# Side-chain changes in a nanobody designed against a bacterial peptidyl-prolyl isomerase

The target was a bacterial peptidyl-prolyl cis-trans isomerase, an enzyme that speeds rotation about the peptide bond preceding proline.

Target sequence: MTALKLEDTQVGTGPEAITGDTVEVHYIGRLADGKQFDTSCDRGQPFSFRLGAGQVIPGWDSGIVGMKVGGKRRLFIPANLAYGAASPSPDIPANSPLIFDVELLKVTKP

Starting nanobody (VHH): DVQLQESGGGLVQAGGSLRLSCAASGSILNLAIMGWWRQAPGKEREFVARIKSDGSILLADSVKGRFTISIDSAENTLALQMNRLKPEDTAVYYCFALGLKLYWGQGTQVTVSS

This is the structural model for those sequences.
Amino acid sequence: MTALKLEDTQVGTGPEAITGDTVEVHYIGRLADGKQFDTSCDRGQPFSFRLGAGQVIPGWDSGIVGMKVGGKRRLFIPANLAYGAASPSPDIPANSPLIFDVELLKVTKP
Amino acid sequence: DVQLQESGGGLVQAGGSLRLSCAASGSILNLAIMGWWRQAPGKEREFVARIKSDGSILLADSVKGRFTISIDSAENTLALQMNRLKPEDTAVYYCFALGLKLYWGQGTQVTVSS
Repeated sequence: MTALKLEDTQVGTGPEAITGDTVEVHYIGRLADGKQFDTSCDRGQPFSFRLGAGQVIPGWDSGIVGMKVGGKRRLFIPANLAYGAASPSPDIPANSPLIFDVELLKVTKP
Repeated sequence: DVQLQESGGGLVQAGGSLRLSCAASGSILNLAIMGWWRQAPGKEREFVARIKSDGSILLADSVKGRFTISIDSAENTLALQMNRLKPEDTAVYYCFALGLKLYWGQGTQVTVSS
């Protein structure tokens, strides 16, 4: 499976995130076996980026589009839309598919 | 985007010490993992050390007891203290950072002579 899969676990009622917007999220990132490798929650600060700008892995730029503020979405990201064949650290083996739980907190239009 | 700049490399005699620094242009609060890889001539890149946002540290077996990794959040820098250096530690050392994108520095040369 090389396709991005999305599951809205909660549909938000606020503004919709589209390409070009700056978004703020909380997230938890896990390997396919469930082991957590990252979360913004431990830092107590949302993660902010411009959607569609290549500031994040491709699976995020594609997978977060269409979320509404207050929403929660699970992203199932194949390795080729994440870090690919190269391991960025021992915590994320080469060719790892990733699972992210993302909560959209804020959308700022350009 | 995060830009990474290594410093502190150089030539040192076996048994000596060096301290590498990696300055980040973006806030390290947005980075999940920071660390070091190295590449000796003719060899594949080798993991050296990383520190996670939760403070947990992982060192390669080949450097345990000799190398220490640390972060100075006020200065937005990552450091690698390298003690009891061996000729086998000779390599280009690359700083890396993992936000939700992987960033690499350009590398700094460490040469350990006998």

The site comprised a hydrophobic pocket formed by target Y27, F47, V56, I57, W60 and Y83. Beside it lay a stretch carrying D38, D42 and R43, and a proline-rich loop from A86 to I92. Both chains are numbered sequentially, without an antibody numbering scheme.

All structures and outcomes came from computational prediction, and nothing was measured in a laboratory. Each round was compared with the parent, the best design up to that point.

## Round 1: K101R

K101R, in CDR3, left the ranking about where it was. Lysine had hydrogen-bonded to the backbone of target G54 and rested against Q55. Arginine kept the positive charge and lay against Q55 and V56 but lacked that bond, apparently an even trade. The starting design remained the parent.

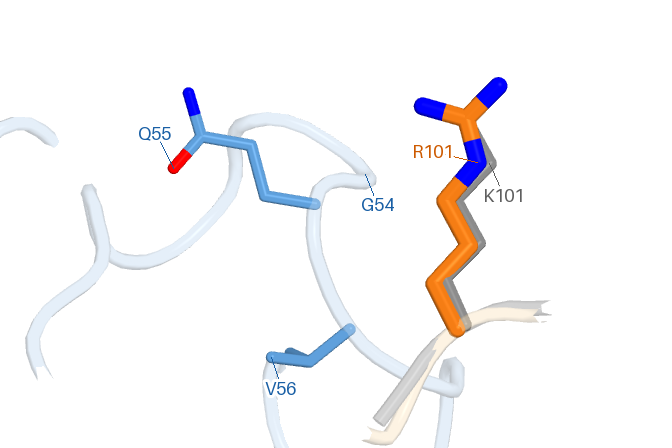
K101R near target G54, Q55 and V56, with the old side chain gray, the new one orange and target residues blue. Each close-up shows one of several predicted models, with close polar atoms joined by dashes; some don't hold up in repeat predictions, and the text doesn't count them.

## Round 2: F96Y

With F96Y in CDR3, the design ranked level with the parent. Phenylalanine had contacted target S89, and tyrosine, which adds a hydroxyl, reached P88 as well. Binder G99 also gained a backbone hydrogen bond to target Y83. These additions brought no evident benefit, and F96 stayed.

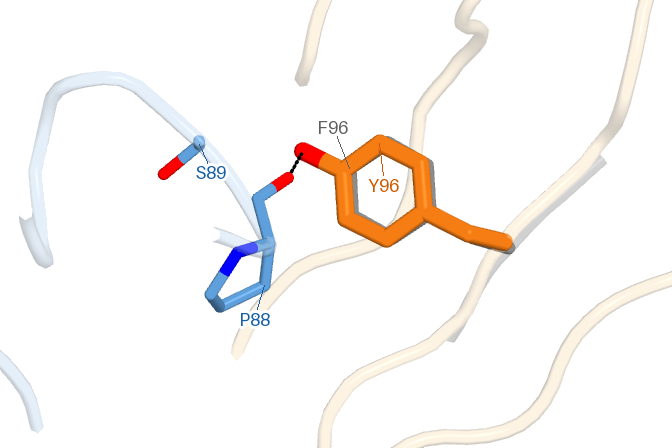
F96Y beside target P88 and S89.

## Round 3: K52L

The CDR2 change K52L had no appreciable effect. Lysine had only grazed target Q36, F37 and D91, and leucine grazed D91 alone, so the charge was probably contributing little. Elsewhere, binder W37, L98 and G99 gained contacts while F96 lost one. The change was dropped.

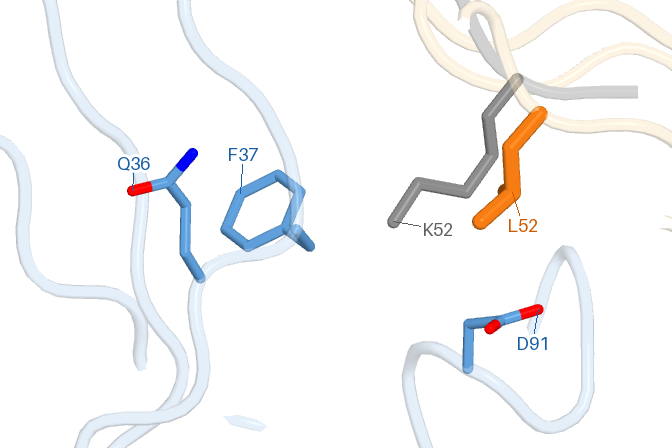
K52L with target Q36, F37 and D91.

## Round 4: L31F and L100I

Together, L31F in CDR1 and L100I in CDR3 ranked much like the parent. Either residue at 31 merely brushed target R43. Binder L100 had sat in the pocket against target Y27, F47, V56, W60 and F100, with a backbone-to-backbone hydrogen bond to I57. Isoleucine preserved all of this and added packing against I57, as might suit an equally hydrophobic isomer. Neither change was kept.

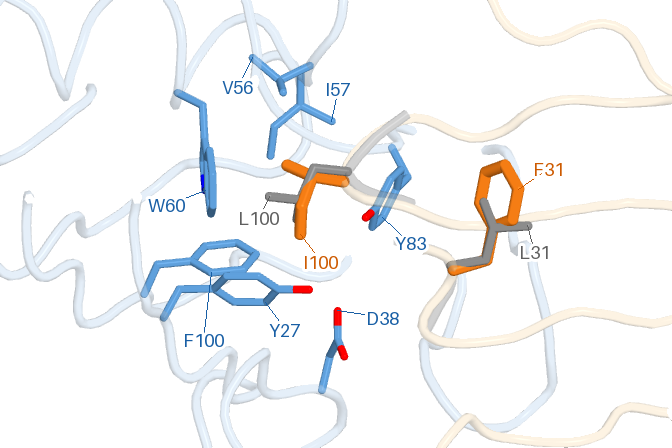
L100I and L31F, with target residues including Y27, V56, I57, W60 and F100.

## Round 5: L29V

L29V, in CDR1, made no real difference. Leucine had skimmed target R43 and Q45, and the shorter valine skimmed only Q45, suggesting a peripheral position. The bond from binder G99 to target Y83 reappeared, again without benefit. L29 was retained.

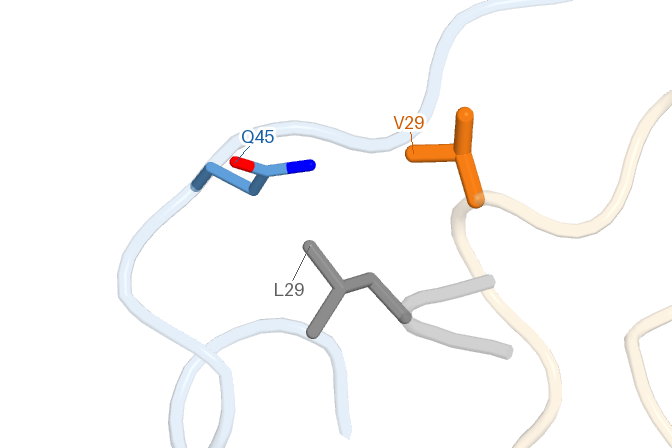
L29V near target Q45, with the old binder laid onto the new pose.

## Round 6: L100V

L100V was predicted to improve binding and entered the parent. Valine, one carbon shorter than leucine, kept the contacts with target Y27, F47, V56 and W60, gave up target F100 and packed against I57. The residue's backbone hydrogen bond switched from target I57 to Y83. The gain may have come from the loop seating differently in the pocket, rather than from side-chain size itself.

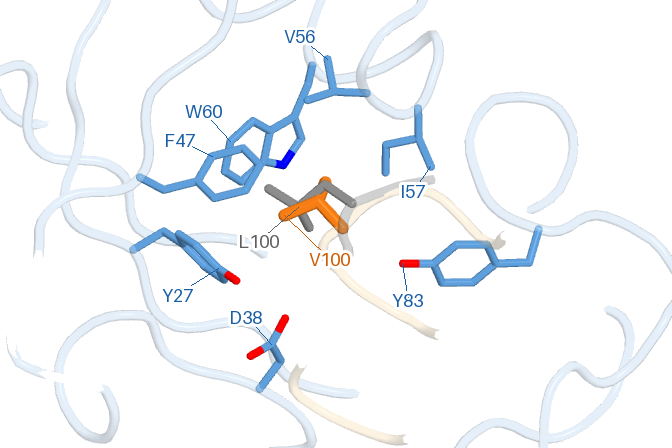
L100V among target Y27, F47, V56, I57, W60 and Y83.

## Round 7: I33M

The design carrying I33M in CDR1 ranked better and became the parent. Both residues lay against target D91, and binder F96 lost its contact with target S89. The unbranched, flexible methionine may have fitted the loop more easily, but the contacts did not explain the gain.

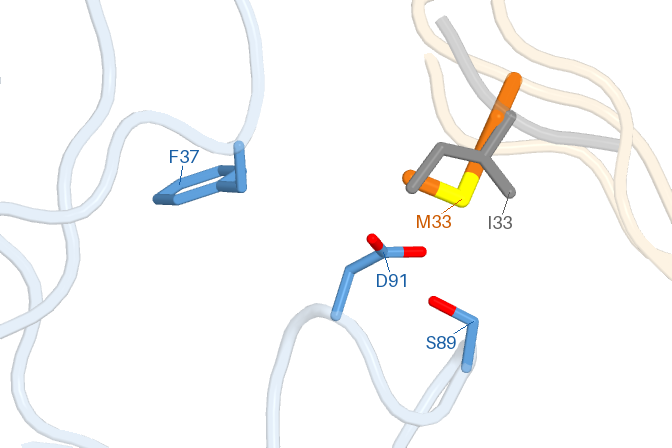
I33M with target F37, S89 and D91.

## Round 8: K52R

K52R produced no clear shift in ranking. Lysine had scarcely reached target F37, whereas the longer arginine hydrogen-bonded to its backbone. Such a bond at the rim probably competes with water and yields little. The parent kept K52.

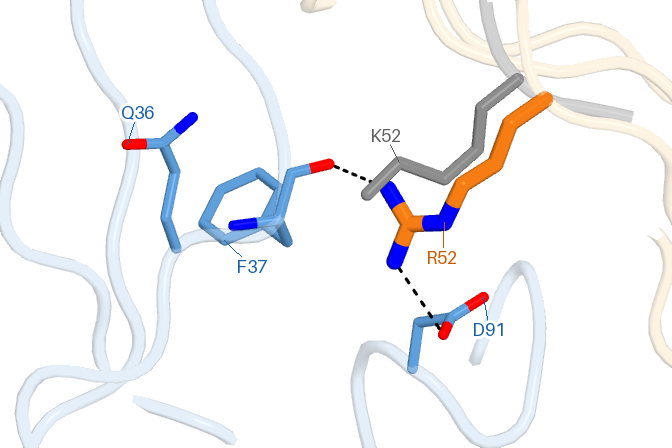
K52R near target Q36, F37 and D91.

## Round 9: D54G and V100I

Combining D54G in CDR2 with V100I left predicted binding essentially unchanged. Neither residue at binder position 54 held a steady target contact. Isoleucine reproduced valine's pocket contacts and its backbone bond to target Y83, suggesting room for the extra carbon. Binder K52 also gained a salt bridge to target D91. The pair was not adopted.

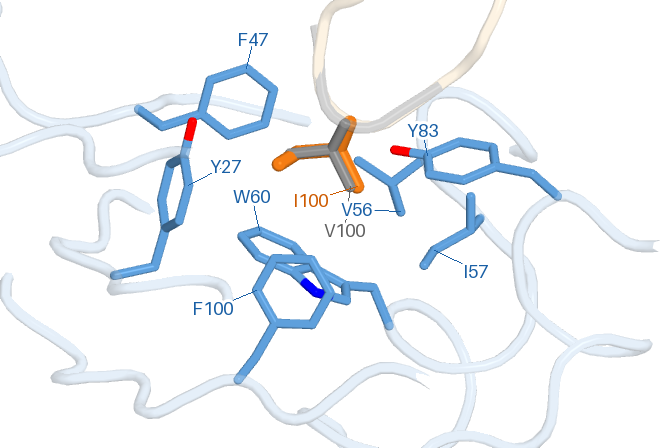
V100I among target Y27, F47, V56, I57, W60, Y83 and F100.

## Round 10: K101R

On the updated parent, K101R was again neutral. Arginine matched lysine's contacts with target Q55 and V56 but lacked the bond to the G54 backbone, which therefore seemed dispensable. Lysine stayed.

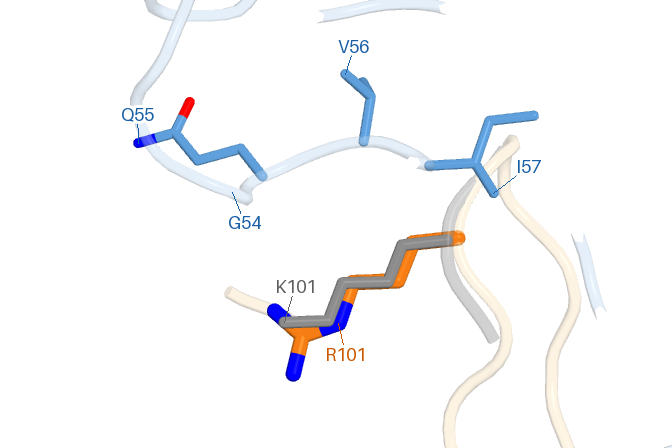
K101R alongside target G54, Q55, V56 and I57.

## Round 11: S53P

S53P, in CDR2, ranked neither better nor worse. Serine had rested against target R43, while proline, which restricts the backbone and has no hydroxyl, made only glancing contact. That interaction apparently mattered little, and the parent was unchanged.

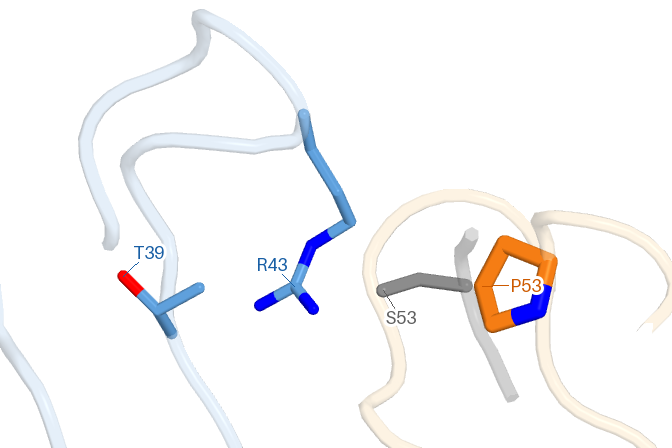
S53P near target T39 and R43.

## Round 12: L31F

On its own, L31F did not move the ranking appreciably. Like leucine, phenylalanine only brushed target R43, so the aromatic ring seemed to find no surface to cover. It was not carried forward.

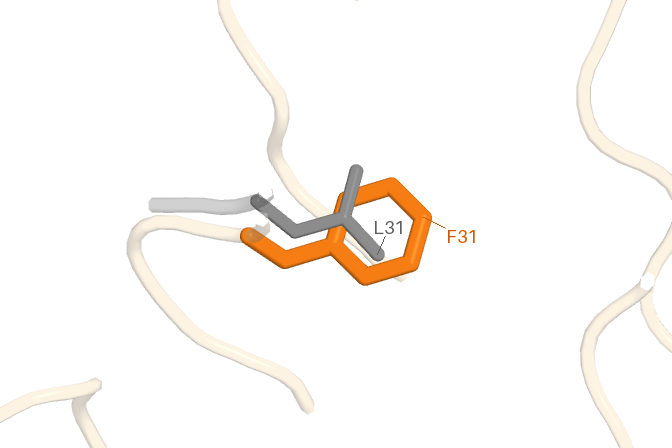
L31F, with no target residue close enough to be drawn.

## Round 13: A32S and K52R

A32S in CDR1, paired with K52R, was predicted to improve binding, and both joined the parent. Alanine had simply lain against target D38, whereas serine's hydroxyl allowed a hydrogen bond to it. Position 52 went from grazing target F37 to a salt bridge with D91. Binder N30 also began to pack against target F47 and hydrogen-bond to the S48 backbone.

Both acidic residues thus gained suitable partners, a plausible source of the improvement. K52R alone had been neutral, but A32S was never tested singly, so its own effect could not be separated from that of the pair.

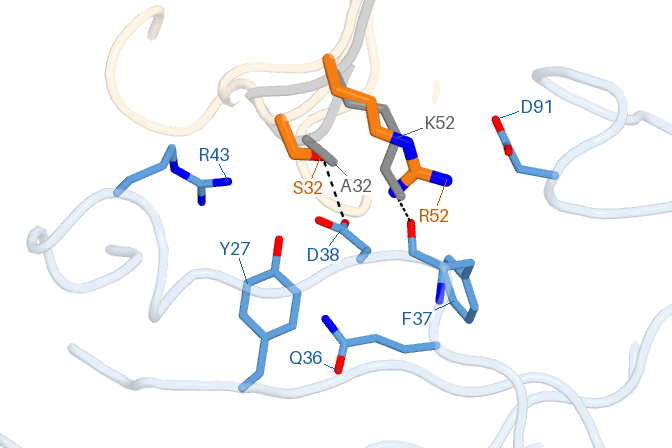
A32S and K52R, with target residues including F37, D38, R43 and D91.

## Round 14: K101H

K101H ranked on a par with the parent. Histidine, shorter and mostly uncharged, kept the contacts with target Q55 and V56 and lost the bond to G54. As with arginine, covering this surface appeared sufficient. K101 was retained.

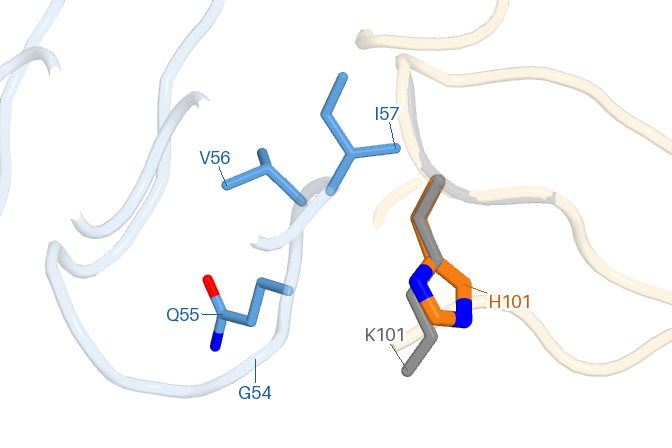
K101H beside target G54, Q55, V56 and I57.

## Round 15: N30G and L31F

The CDR1 pair N30G and L31F ranked worse and was discarded. Glycine, having no side chain, lost asparagine's packing against target F47 and its bond to the S48 backbone, and only skimmed R43. Position 31 remained marginal. Since L31F alone had been neutral on an earlier parent, N30G was the likelier cause.

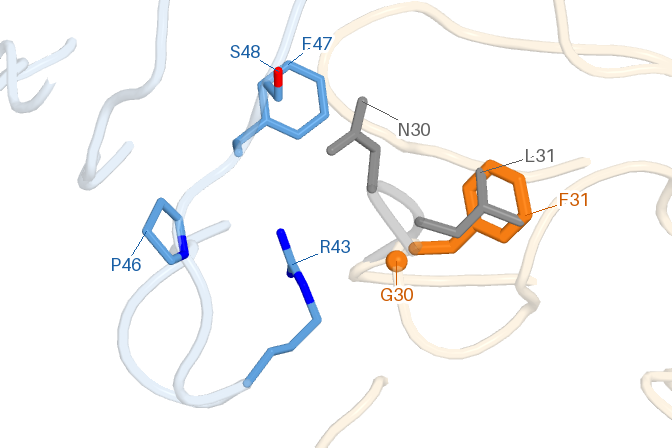
N30G and L31F with target R43, P46, F47 and S48.

## Round 16: V100L

Reversing the earlier change with V100L gave about the same ranking, and valine stayed. Leucine regained target F100 while keeping valine's pocket contacts and the backbone bond to Y83. Binder L98 gained a contact, and W37, K101 and L102 each lost one. Valine's earlier advantage therefore depended on context and may have reflected the backbone arrangement, which leucine now shared.

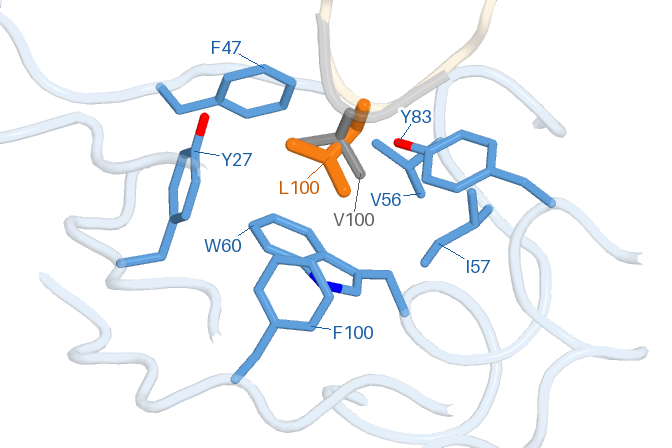
V100L among target Y27, F47, V56, I57, W60, Y83 and F100.

## Round 17: N30I

N30I was predicted to impair binding, so N30 was kept. Isoleucine still packed against target F47, but its nonpolar side chain offered no hydrogen bond to the S48 backbone. The design ranked lower even though binder D54 no longer lay close to the like-charged target D42. Both replacements of N30 had removed the S48 bond, suggesting that it was the important feature.

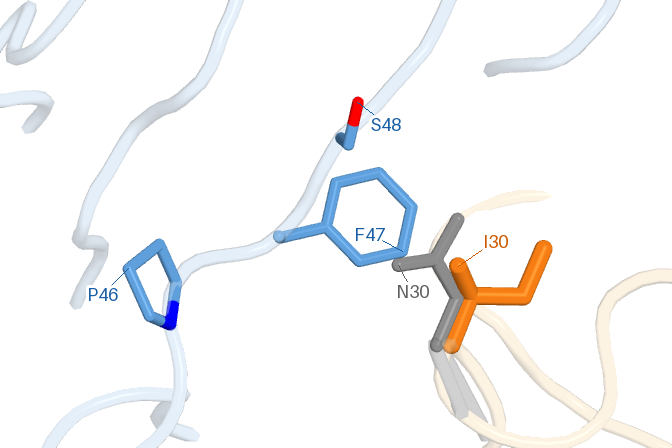
N30I beside target P46, F47 and S48.

## The final design

The best design came from round 13 and carried A32S, I33M, K52R and L100V. It ranked far better than the start, and its interface was predicted with confidence.

Final sequence: DVQLQESGGGLVQAGGSLRLSCAASGSILNLSMMGWWRQAPGKEREFVARIRSDGSILLADSVKGRFTISIDSAENTLALQMNRLKPEDTAVYYCFALGVKLYWGQGTQVTVSS

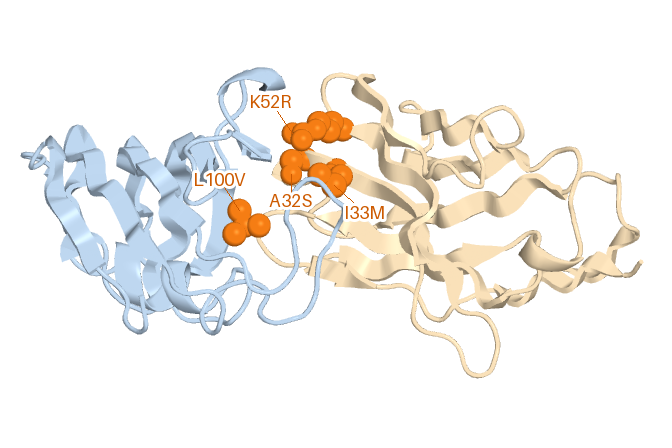
The whole final complex, with the target pale blue, the binder pale orange and side chains that differ from the start as orange spheres.

## What the predictions favored at this site

The predictions favored an aliphatic residue at binder position 100, seated among target Y27, F47, V56, I57 and W60 with its backbone bonded to Y83. Valine ranked better at first, but leucine and isoleucine matched it in later backgrounds.

Around the pocket, they favored polar partners: binder N30 for the target S48 backbone and, as a pair, S32 for target D38 and R52 for D91. Binder R50 also formed a salt bridge with D91, and methionine was preferred to isoleucine at neighboring position 33.

Binder W37, F47, L58, F96, L98 and L102 covered target Y83 and the S87–P90 loop with aromatic and aliphatic side chains. Only F96 was varied, so the need for the others was untested.

The main thing to avoid was losing the hydrogen bond at binder position 30, where hydrophobic packing alone did not suffice. The changes tried at binder positions 29, 31, 53, 96 and 101 brought no gain, and an added contact did not by itself signal a better design.